A phenylalanine on a loop of DNA ligase B offered an aromatic ring in a neighborhood full of charges. That patch was the target for a 64-residue minibinder, whose second and third helices lay across it.

Target sequence: MHTLDLVVLAVEWGSGRRRGKLSNIHLGARDPATGGFVMVGKTFKGMTDAMLDWQTTRFHEIAVGPTDGYVVQLRPEQVVEVALDGVQRSSRYPGGLALRFARVVRYRADKDPAEADTIDAVRALY

Starting binder: MDLLAFDLSRLPSMSDDELKEVQQAADMAKDEEKRKNGFPDEAALEHFEAIMDAAHDEAMRRRR

In silico complex, binder last:
């Protein structure tokens, strides 16, 4: 088991029990070469109902563009600590890697996105 | 794989790689249902999310 500090890049509206909540978060690793972020996975696991309520409000505050599509794009401001069981090759994401069994440990309001783990830290878990 | 017909009782017999594969396939099916439909099938979405959720939980159960 490993942990990473990643940045929430986007979030999906939930279905069923989570309808009306922003749920599945898109996770980005910092890319020092570009100054941006590289998506490495998604998760909706490890979220309590209180967290879902909080993040639904929080992510509207940092939304970029419309919030009525199934994916809401975000300013890359919110750091999240994520637990995972490894990293595998994947063509789904631009970095060529995907997190295995990612789940939220906690949101890190105390961290700046410049403190997030790099894509090289993700590669090192491969 | 016909994910609408996927029976969650299969999960305990699947390897970790198969669990990740089905989780990813269900996420893709969910994305496609939401993206292309003005009237998404809510029962299908719930089932796809149930697959993703249960596959993750099965992997965690094995790890303790």
């Amino acid at each position: 088991m490993h942990t990473l500090d990643l940045v929430v890049l986007a979030v999906e509206w939930g279905s069923g029990r989570r309808r009306g909540k922003l749920s599945n978060i898109h996770l980005g690793a910092r890319d020092p070469a570009t100054g941006g972020f590289v998506m490495v996975g998604k998760t909706f696991k490890g979220m309590t109902d209180a967290m879902l309520d909080w993040q639904t409000t929080r992510f509207h505050e940092i939304a970029v563009g419309p919030t009525d599509g199934y994916v809401v794009q975000l300013r890359p401001e919110q750091v999240v600590e994520v637990a995972l069981d490894g990293v595998q090759r994947s063509s789904r994401y631009p970095g060529g890697l995907a997190l295995r069994f990612a789940r939220v440990v906690r949101y890190r309001a105390d961290k700046d996105p410049a403190e997030a783990d790099t894509i090289d830290a993700v590669r090192a878990l491969y | 794989m016909d994910l609408l017909a996927f029976d969650l009782s299969r999960l305990p017999s699947m390897s970790d790689d198969e669990l990740k594969e089905v989780q990813q396939a269900a996420d893709m099916a969910k994305d496609e249902e939401k993206r292309k439909n003005g009237f998404p099938d809510e029962a299908a979405l719930e089932h796809f999310e149930a697959i993703m959720d249960a596959a993750h939980d099965e992997a965690m159960r094995r790890r303790r």

Every structure and outcome here was predicted by a model, and none was checked in the lab.

The ring belonged to the target's Phe101, flanked by Arg100 and Arg103. Each round made one or more swaps in the working design, the best binder up to that point, and only an improvement was carried forward.

Round 1 made three swaps in helix 2: Leu19→Phe, Asp27→Asn and Lys30→Met. Leu19 had rested on the target's Phe101. Asp27 had formed salt bridges with the target's Lys42 and Arg92, close to the like-charged Glu12, while Lys30 had paired with that glutamate. The predicted effect was strongly negative, and no reliable bound arrangement emerged. Neutralizing two complementary charges may have been costly, though the bulkier residue at 19 could also have contributed.

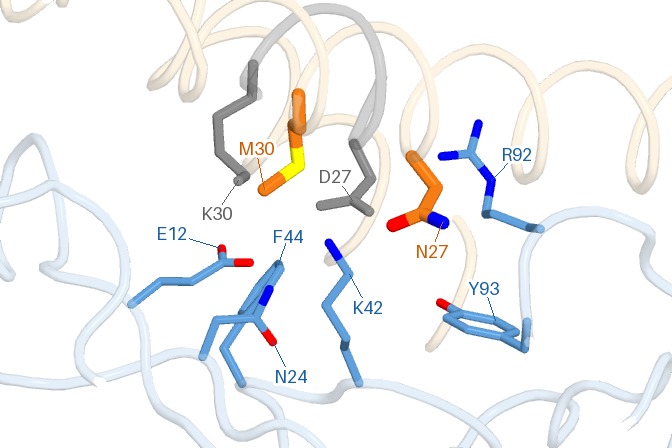
Asp27→Asn and Lys30→Met near the target's Glu12, Lys42 and Arg92, with old side chains in gray, new ones in orange and target residues in blue. Throughout, dashed lines are the polar contacts of just the one model drawn; the text follows the consensus of the predictions, so the two can differ.

Round 2 tried Arg63→Leu near the end of helix 3, where the arginine had lain against the target's Asp85 and formed a salt bridge. This was predicted to diminish binding sharply. Leucine hardly reached the aspartate and had no charge to offer it, suggesting that the ion pair was an important anchor.

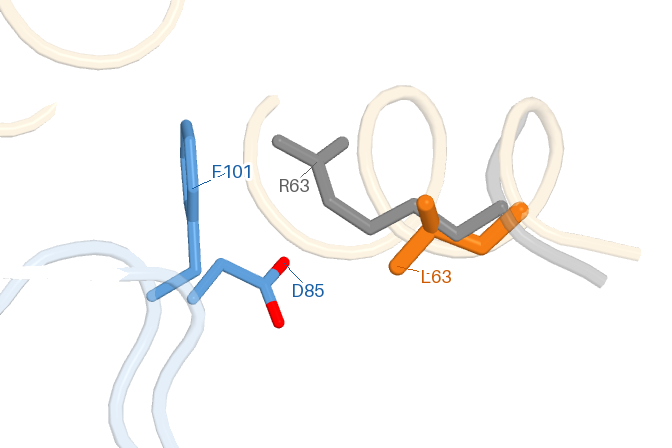
Arg63→Leu beside the target's Asp85 and Phe101.

Round 3 combined Lys20→Gly, Lys34→Ile and Glu49→Arg. Lys20 had leaned on the target's Gln88, Arg100 and Phe101 and hydrogen-bonded to the Leu99 backbone. Lys34 had touched the target's Tyr70 and bonded to its Trp13 backbone, and Glu49 had bonded to its Ser15. The variant was predicted to bind more weakly. Gly20 made only a backbone hydrogen bond to Gln88, Ile34 kept the Tyr70 contact, and Arg49 bonded to Ser15 and Tyr70. Glycine leaves space unfilled and tends to destabilize helices, making it a plausible but unproven cause.

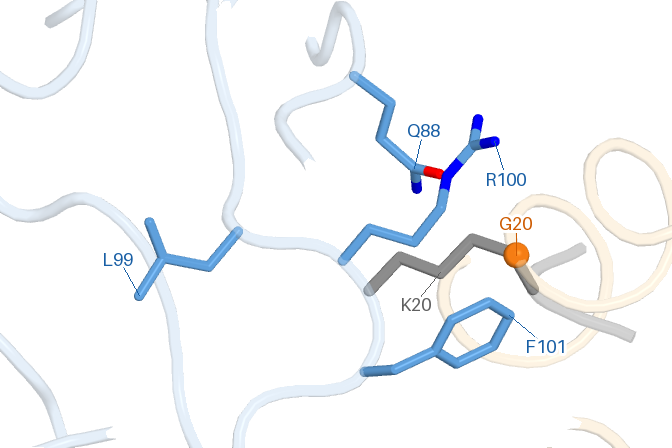
Lys20→Gly among the target's Gln88, Leu99, Arg100 and Phe101.

In round 4 came Lys34→Gln, His56→Phe and Met60→Gln. Lys34 had met the target's Trp13 and Tyr70. In helix 3, His56 and Met60 had both pressed against the target's Phe101 and Arg103, with His56 also touching Lys45. Together the swaps were predicted to diminish binding. Gln34 lost the Trp13 bond, Phe56 kept the histidine's neighbors, and Gln60 traded its packing for hydrogen bonds to the target's Asp85 and Arg103. Those bonds may have been poor compensation for uncovering the ring.

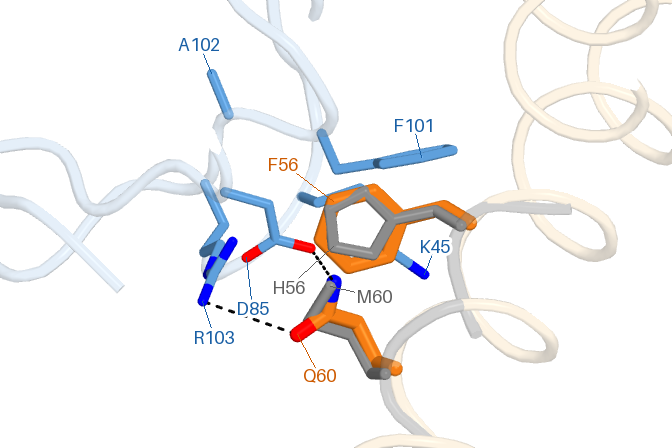
His56→Phe and Met60→Gln near the target's Lys45, Asp85, Phe101 and Arg103.

Round 5 tested Arg35→Lys in helix 2, where the arginine had rested against the target's Tyr70. Predicted binding was essentially unchanged, so Arg35 stayed. The lysine only grazed the tyrosine, which implied that close packing here contributed little.

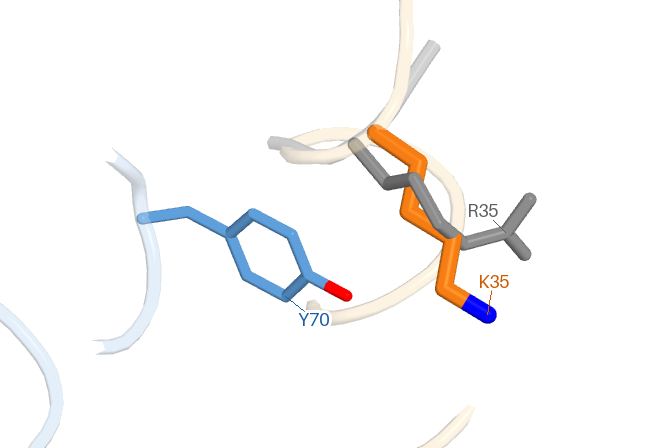
Arg35→Lys next to the target's Tyr70.

Round 6 brought together Gln23→Glu, Glu42→Phe and Asp57→Glu. Gln23 had just brushed the target's Phe101, while Glu42 and Asp57 had formed salt bridges with its Arg19 and Lys45, respectively. The predicted effect was large and negative. The model could not place this binder with confidence, leaving no contacts to interpret. A new charge beside the ring, a removed ion pair and a lengthened acid were all possible causes.

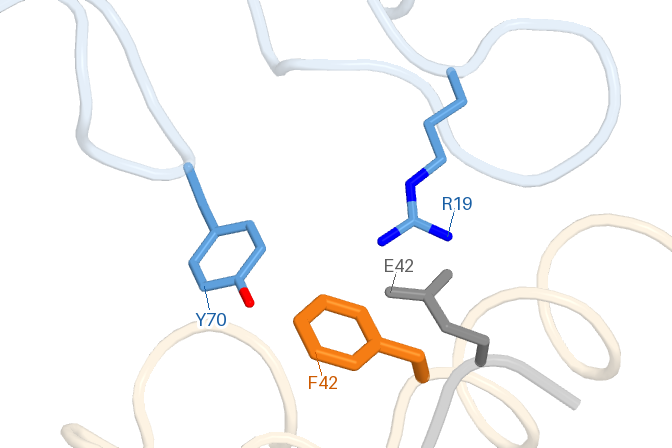
Glu42→Phe near the target's Arg19 and Tyr70.

Round 7 surrounded the target's Phe101 with Gln23→Tyr, His56→Val and Ala59→Lys. Gln23 had skimmed the ring, Ala59 had sat against it, and His56 had touched it along with the target's Lys45 and Arg103. This design was predicted to bind much more weakly. All three new residues contacted Phe101, and Lys59 also reached the target's Asp85, but Val56 fell short of Arg103. The binder's Asp17 also lost its salt bridge to the target's Arg100. Larger residues at 23 and 59 may have nudged the helices out of position.

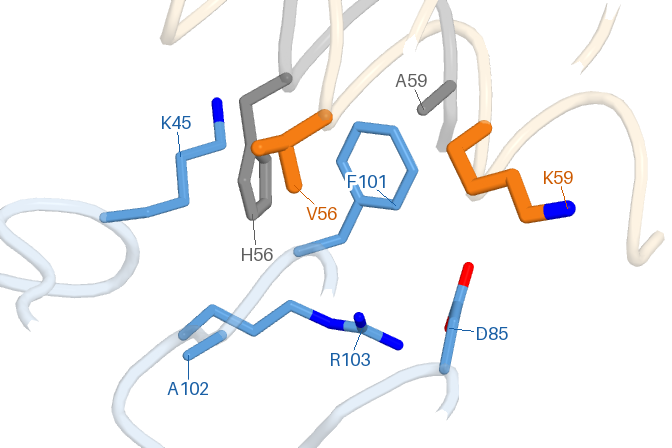
His56→Val and Ala59→Lys around the target's Asp85, Phe101 and Arg103.

Round 8 changed a single residue, Met60→Asp. The methionine had lain across the target's Phe101 and Arg103. The swap was predicted to diminish binding greatly. Aspartate lost the ring and made only glancing contact with Arg103, despite their opposite charges. The binder's Arg63 also stopped packing against the target's Asp85 and came near the like-charged Arg103. A short acid apparently could not replace a long, flexible, nonpolar chain.

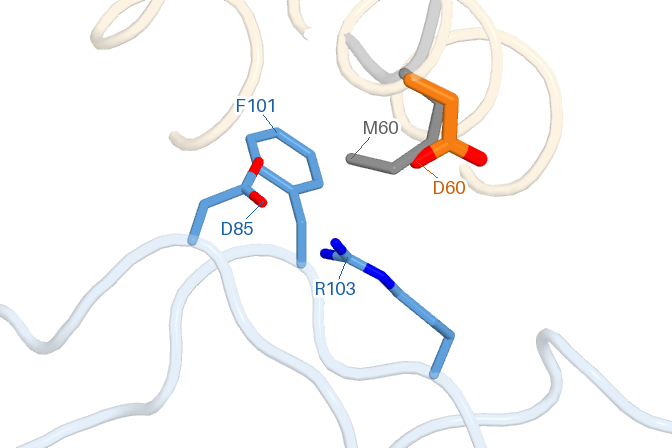
Met60→Asp beside the target's Asp85, Phe101 and Arg103.

Round 9 returned to helix 2 with Asp17→Glu, Met28→Trp and Arg35→Met. Asp17 had formed a salt bridge with the target's Arg100, Met28 had touched its Arg92, and Arg35 its Tyr70. The predicted effect on binding was heavily negative. Trp28 and Met35 kept their predecessors' partners, but Glu17 lost the salt bridge. Keeping a charge evidently did not guarantee keeping its geometry, although that loss alone may not explain so large a drop.

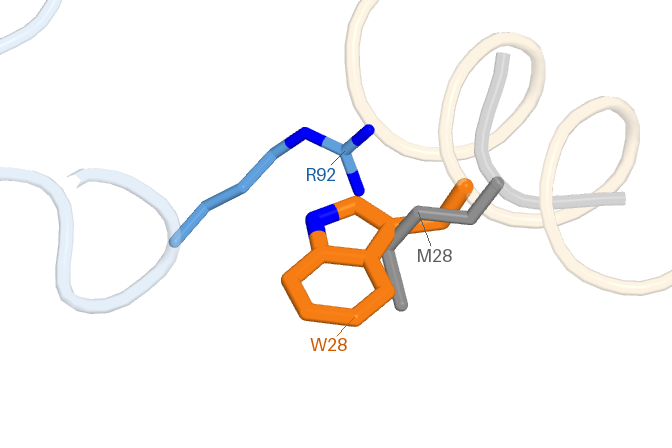
Met28→Trp against the target's Arg92.

Round 10 tried Lys20→Tyr by itself. The lysine had lain along the target's Gln88, Arg100 and Phe101, with a hydrogen bond to the Leu99 backbone. The swap was predicted to boost binding, and this became the working design. Tyrosine gave up that bond but kept the same packing partners, and the binder's Gln24 gained a hydrogen bond to the target's Arg92. A broad ring probably covered this surface better, without placing a positive charge next to Arg100.

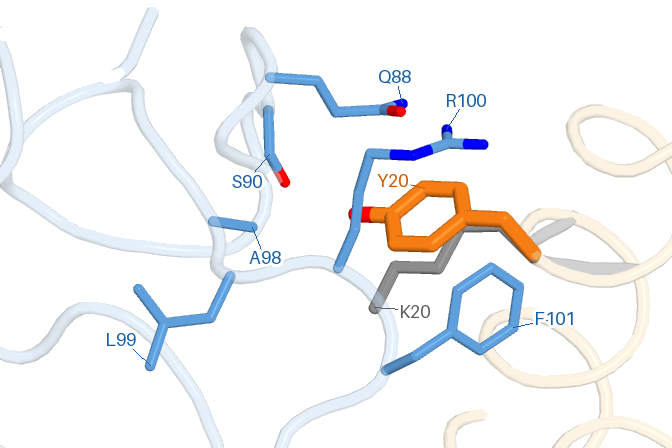
Lys20→Tyr among the target's Gln88, Leu99, Arg100 and Phe101.

Round 11 applied Asp17→Gln, Asp57→Tyr and Arg63→Tyr. The old residues had formed salt bridges with the target's Arg100, Lys45 and Asp85, in that order. The result was predicted to bind far more weakly. Gln17 managed a hydrogen bond to Arg100, Tyr57 found no lasting partner, and Tyr63 scarcely met Asp85. Losing the charge at 63 echoed round 2, but the other lost pairs could have shared the blame.

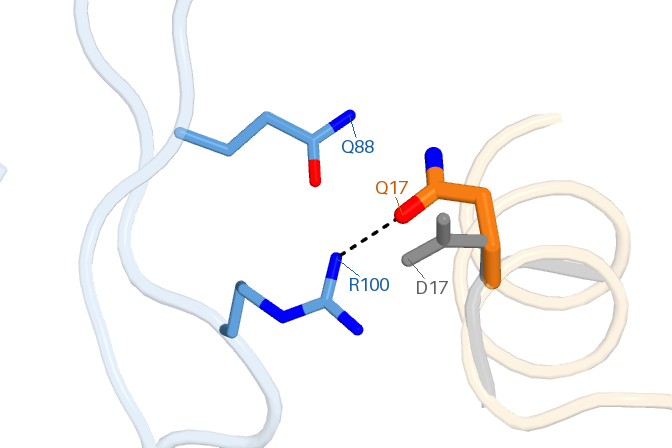
Asp17→Gln near the target's Gln88 and Arg100.

Round 12 reworked helix 3 with Met52→Leu, Asp57→Ser and Met60→Trp. Met52 had touched the target's Phe44, Asp57 had paired with its Lys45, and Met60 had covered its Phe101 and Arg103. The set was predicted to diminish binding severely. Leu52 stayed on Phe44, but Ser57 lost the salt bridge. Trp60 reached the target's Met1, Ala83 and Leu84 while keeping Arg103, and bonded to the Phe101 backbone instead of packing on that residue. Its bulk may have shifted the binder, with the missing ion pair adding to the cost.

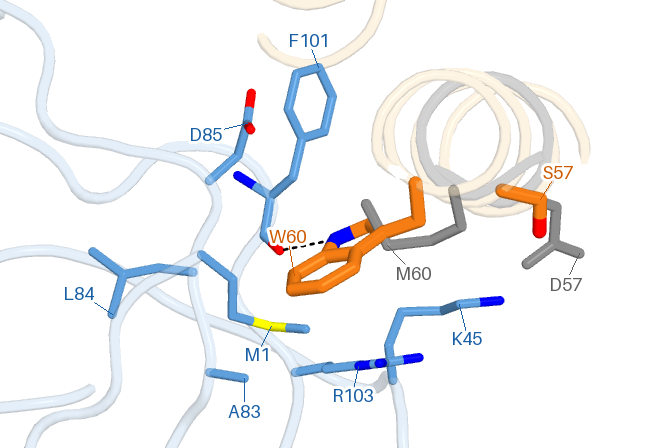
Met60→Trp and Asp57→Ser near the target's Lys45, Ala83, Leu84, Phe101 and Arg103.

Round 13 introduced Lys34→Asn, Glu42→Gln and Arg62→Gln. In the working design, Lys34 had bonded to the target's Ser15 and Trp13 backbone and touched Tyr70. Glu42 had only brushed the target's Ser15, and Arg62 had no regular partner. The predicted effect was positive, and all three swaps joined the working design. Asn34 kept just the Tyr70 contact, and the glutamines made little or no contact. Elsewhere, the binder's Asp16 gained a salt bridge to the target's Arg100, and its Glu49 bonded to the Ser15 backbone. A lower net charge may have suited this rather basic site, but no individual swap could be credited.

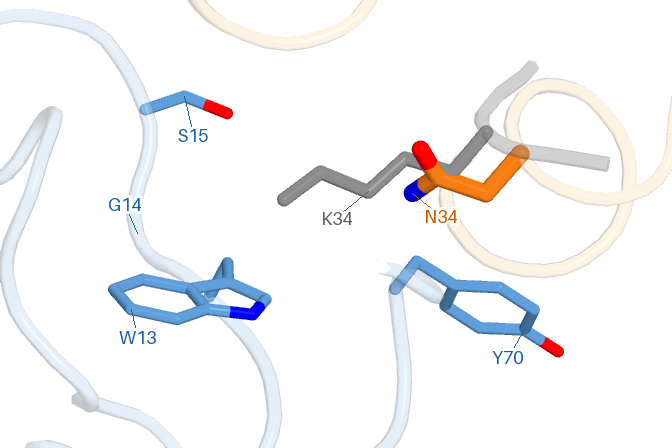
Lys34→Asn near the target's Trp13, Ser15 and Tyr70.

Round 14 made Glu46→Asp, Met52→Arg and Arg63→Lys, all in helix 3. Glu46 had rested on the target's Gly16 and Met52 on its Phe44, while Arg63 had paired with its Asp85 and touched Phe101. The combination was predicted to bind more weakly. Asp46 bonded to the Gly16 backbone, Arg52 stayed against Phe44, and Lys63 kept the salt bridge but left Phe101. The binder's Lys30 lost its pairing with the target's Glu12. A positive charge at 52 may have been unwelcome so near the target's Lys45.

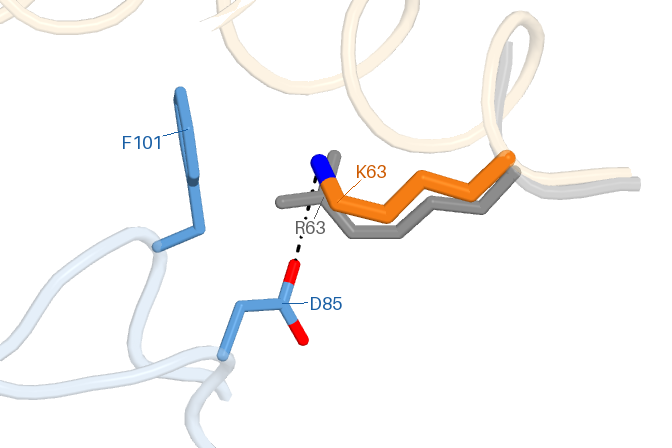
Arg63→Lys, one of this round's swaps, beside the target's Asp85 and Phe101.

Round 15 took Glu46→Asp alone, shortening the side chain that had touched the target's Gly16. The predicted effect was neutral, and Glu46 remained. Aspartate bonded to the Gly16 backbone and formed a salt bridge with the target's Arg19. Such contacts on an exposed loop may barely outweigh the interactions with water that they replace.

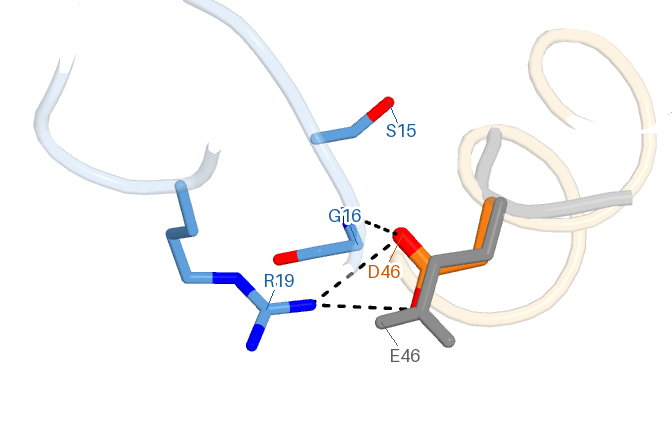
Glu46→Asp near the target's Ser15, Gly16 and Arg19.

Round 16 isolated Arg63→Lys, replacing the arginine that had met the target's Asp85 and Phe101. The variant was predicted to bind about as well, and the arginine was retained. Lysine preserved the Asp85 salt bridge, as leucine and tyrosine had not, so a long positive side chain seemed to be the requirement. With two of round 14's swaps harmless separately, suspicion fell on Met52→Arg, though it was never tried alone.

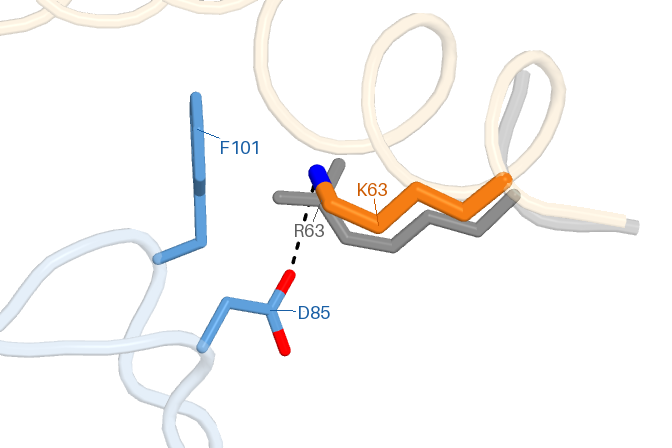
Arg63→Lys on its own beside the target's Asp85 and Phe101.

Round 17 tested Gln23→Ser in helix 2, where the glutamine had by now settled against the target's Phe101. Predicted binding hardly moved, and Gln23 stayed. Serine made no persistent contact with the target, suggesting that this approach to the ring was dispensable.

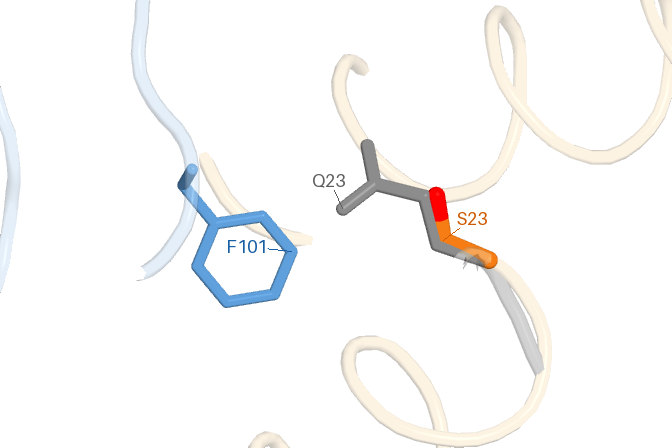
Gln23→Ser near the target's Phe101.

Round 18 tried Arg64→Gln at the binder's tail, where the arginine had no stable contact with the target. The swap was predicted to leave binding much as it was, and was not kept. Glutamine found no partner either, so removing a positive charge was apparently not helpful in itself.

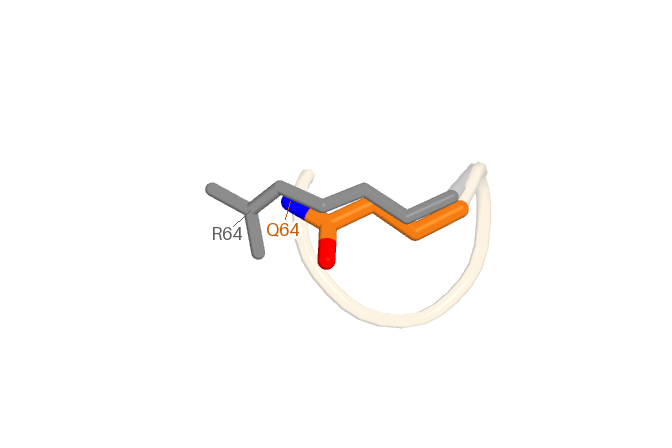
Arg64→Gln, with no target residue close enough to be drawn.

The best design overall was the one from round 13, carrying Lys20→Tyr, Lys34→Asn, Glu42→Gln and Arg62→Gln. It was predicted to bind more tightly than the starting binder, with a confidently modelled interface.

Final binder: MDLLAFDLSRLPSMSDDELYEVQQAADMAKDEENRKNGFPDQAALEHFEAIMDAAHDEAMRQRR

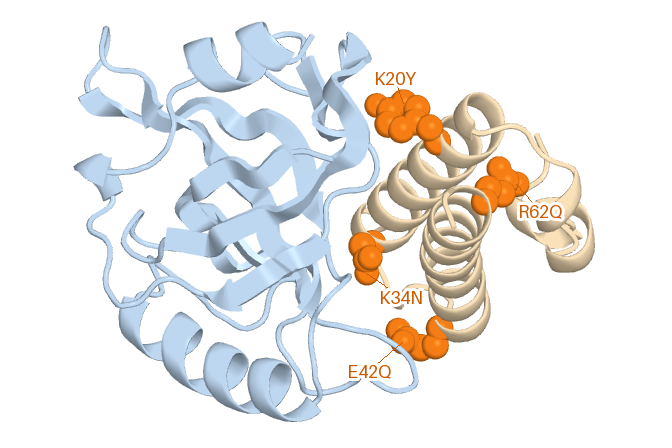
The whole final complex, with the target in pale blue, the binder in pale orange and the side chains that differ from the start as orange spheres.

The predictions favored a binder that enclosed the target's Phe101 from both helices. That meant tyrosine at 20, spanning the target's Gln88, Arg100 and Phe101, and a flexible, nonpolar methionine at 60, against Phe101 and Arg103. His56 and the small Ala59 completed the fit and Met52 covered the target's Phe44, though the evidence for those three came only from combined swaps.

Around that core, the predictions favored complementary charges. The clearest case was arginine or lysine at 63, facing the target's Asp85. The best design also set its Asp16 and Asp17 against the target's Arg100, Asp27 and Asp31 against Lys42 and Arg92, Asp53 and Asp57 against Lys45, and Lys30 against Glu12. Positions 23, 35, 46 and 64 each tolerated a modest swap.

The things to avoid were an uncharged residue at 63 and a short acid at 60. Less certainly, the predictions also disfavored glycine at 20, arginine at 52, extra bulk at 59 or 60, and swaps that broke the salt bridges at 17, 27, 30 and 57.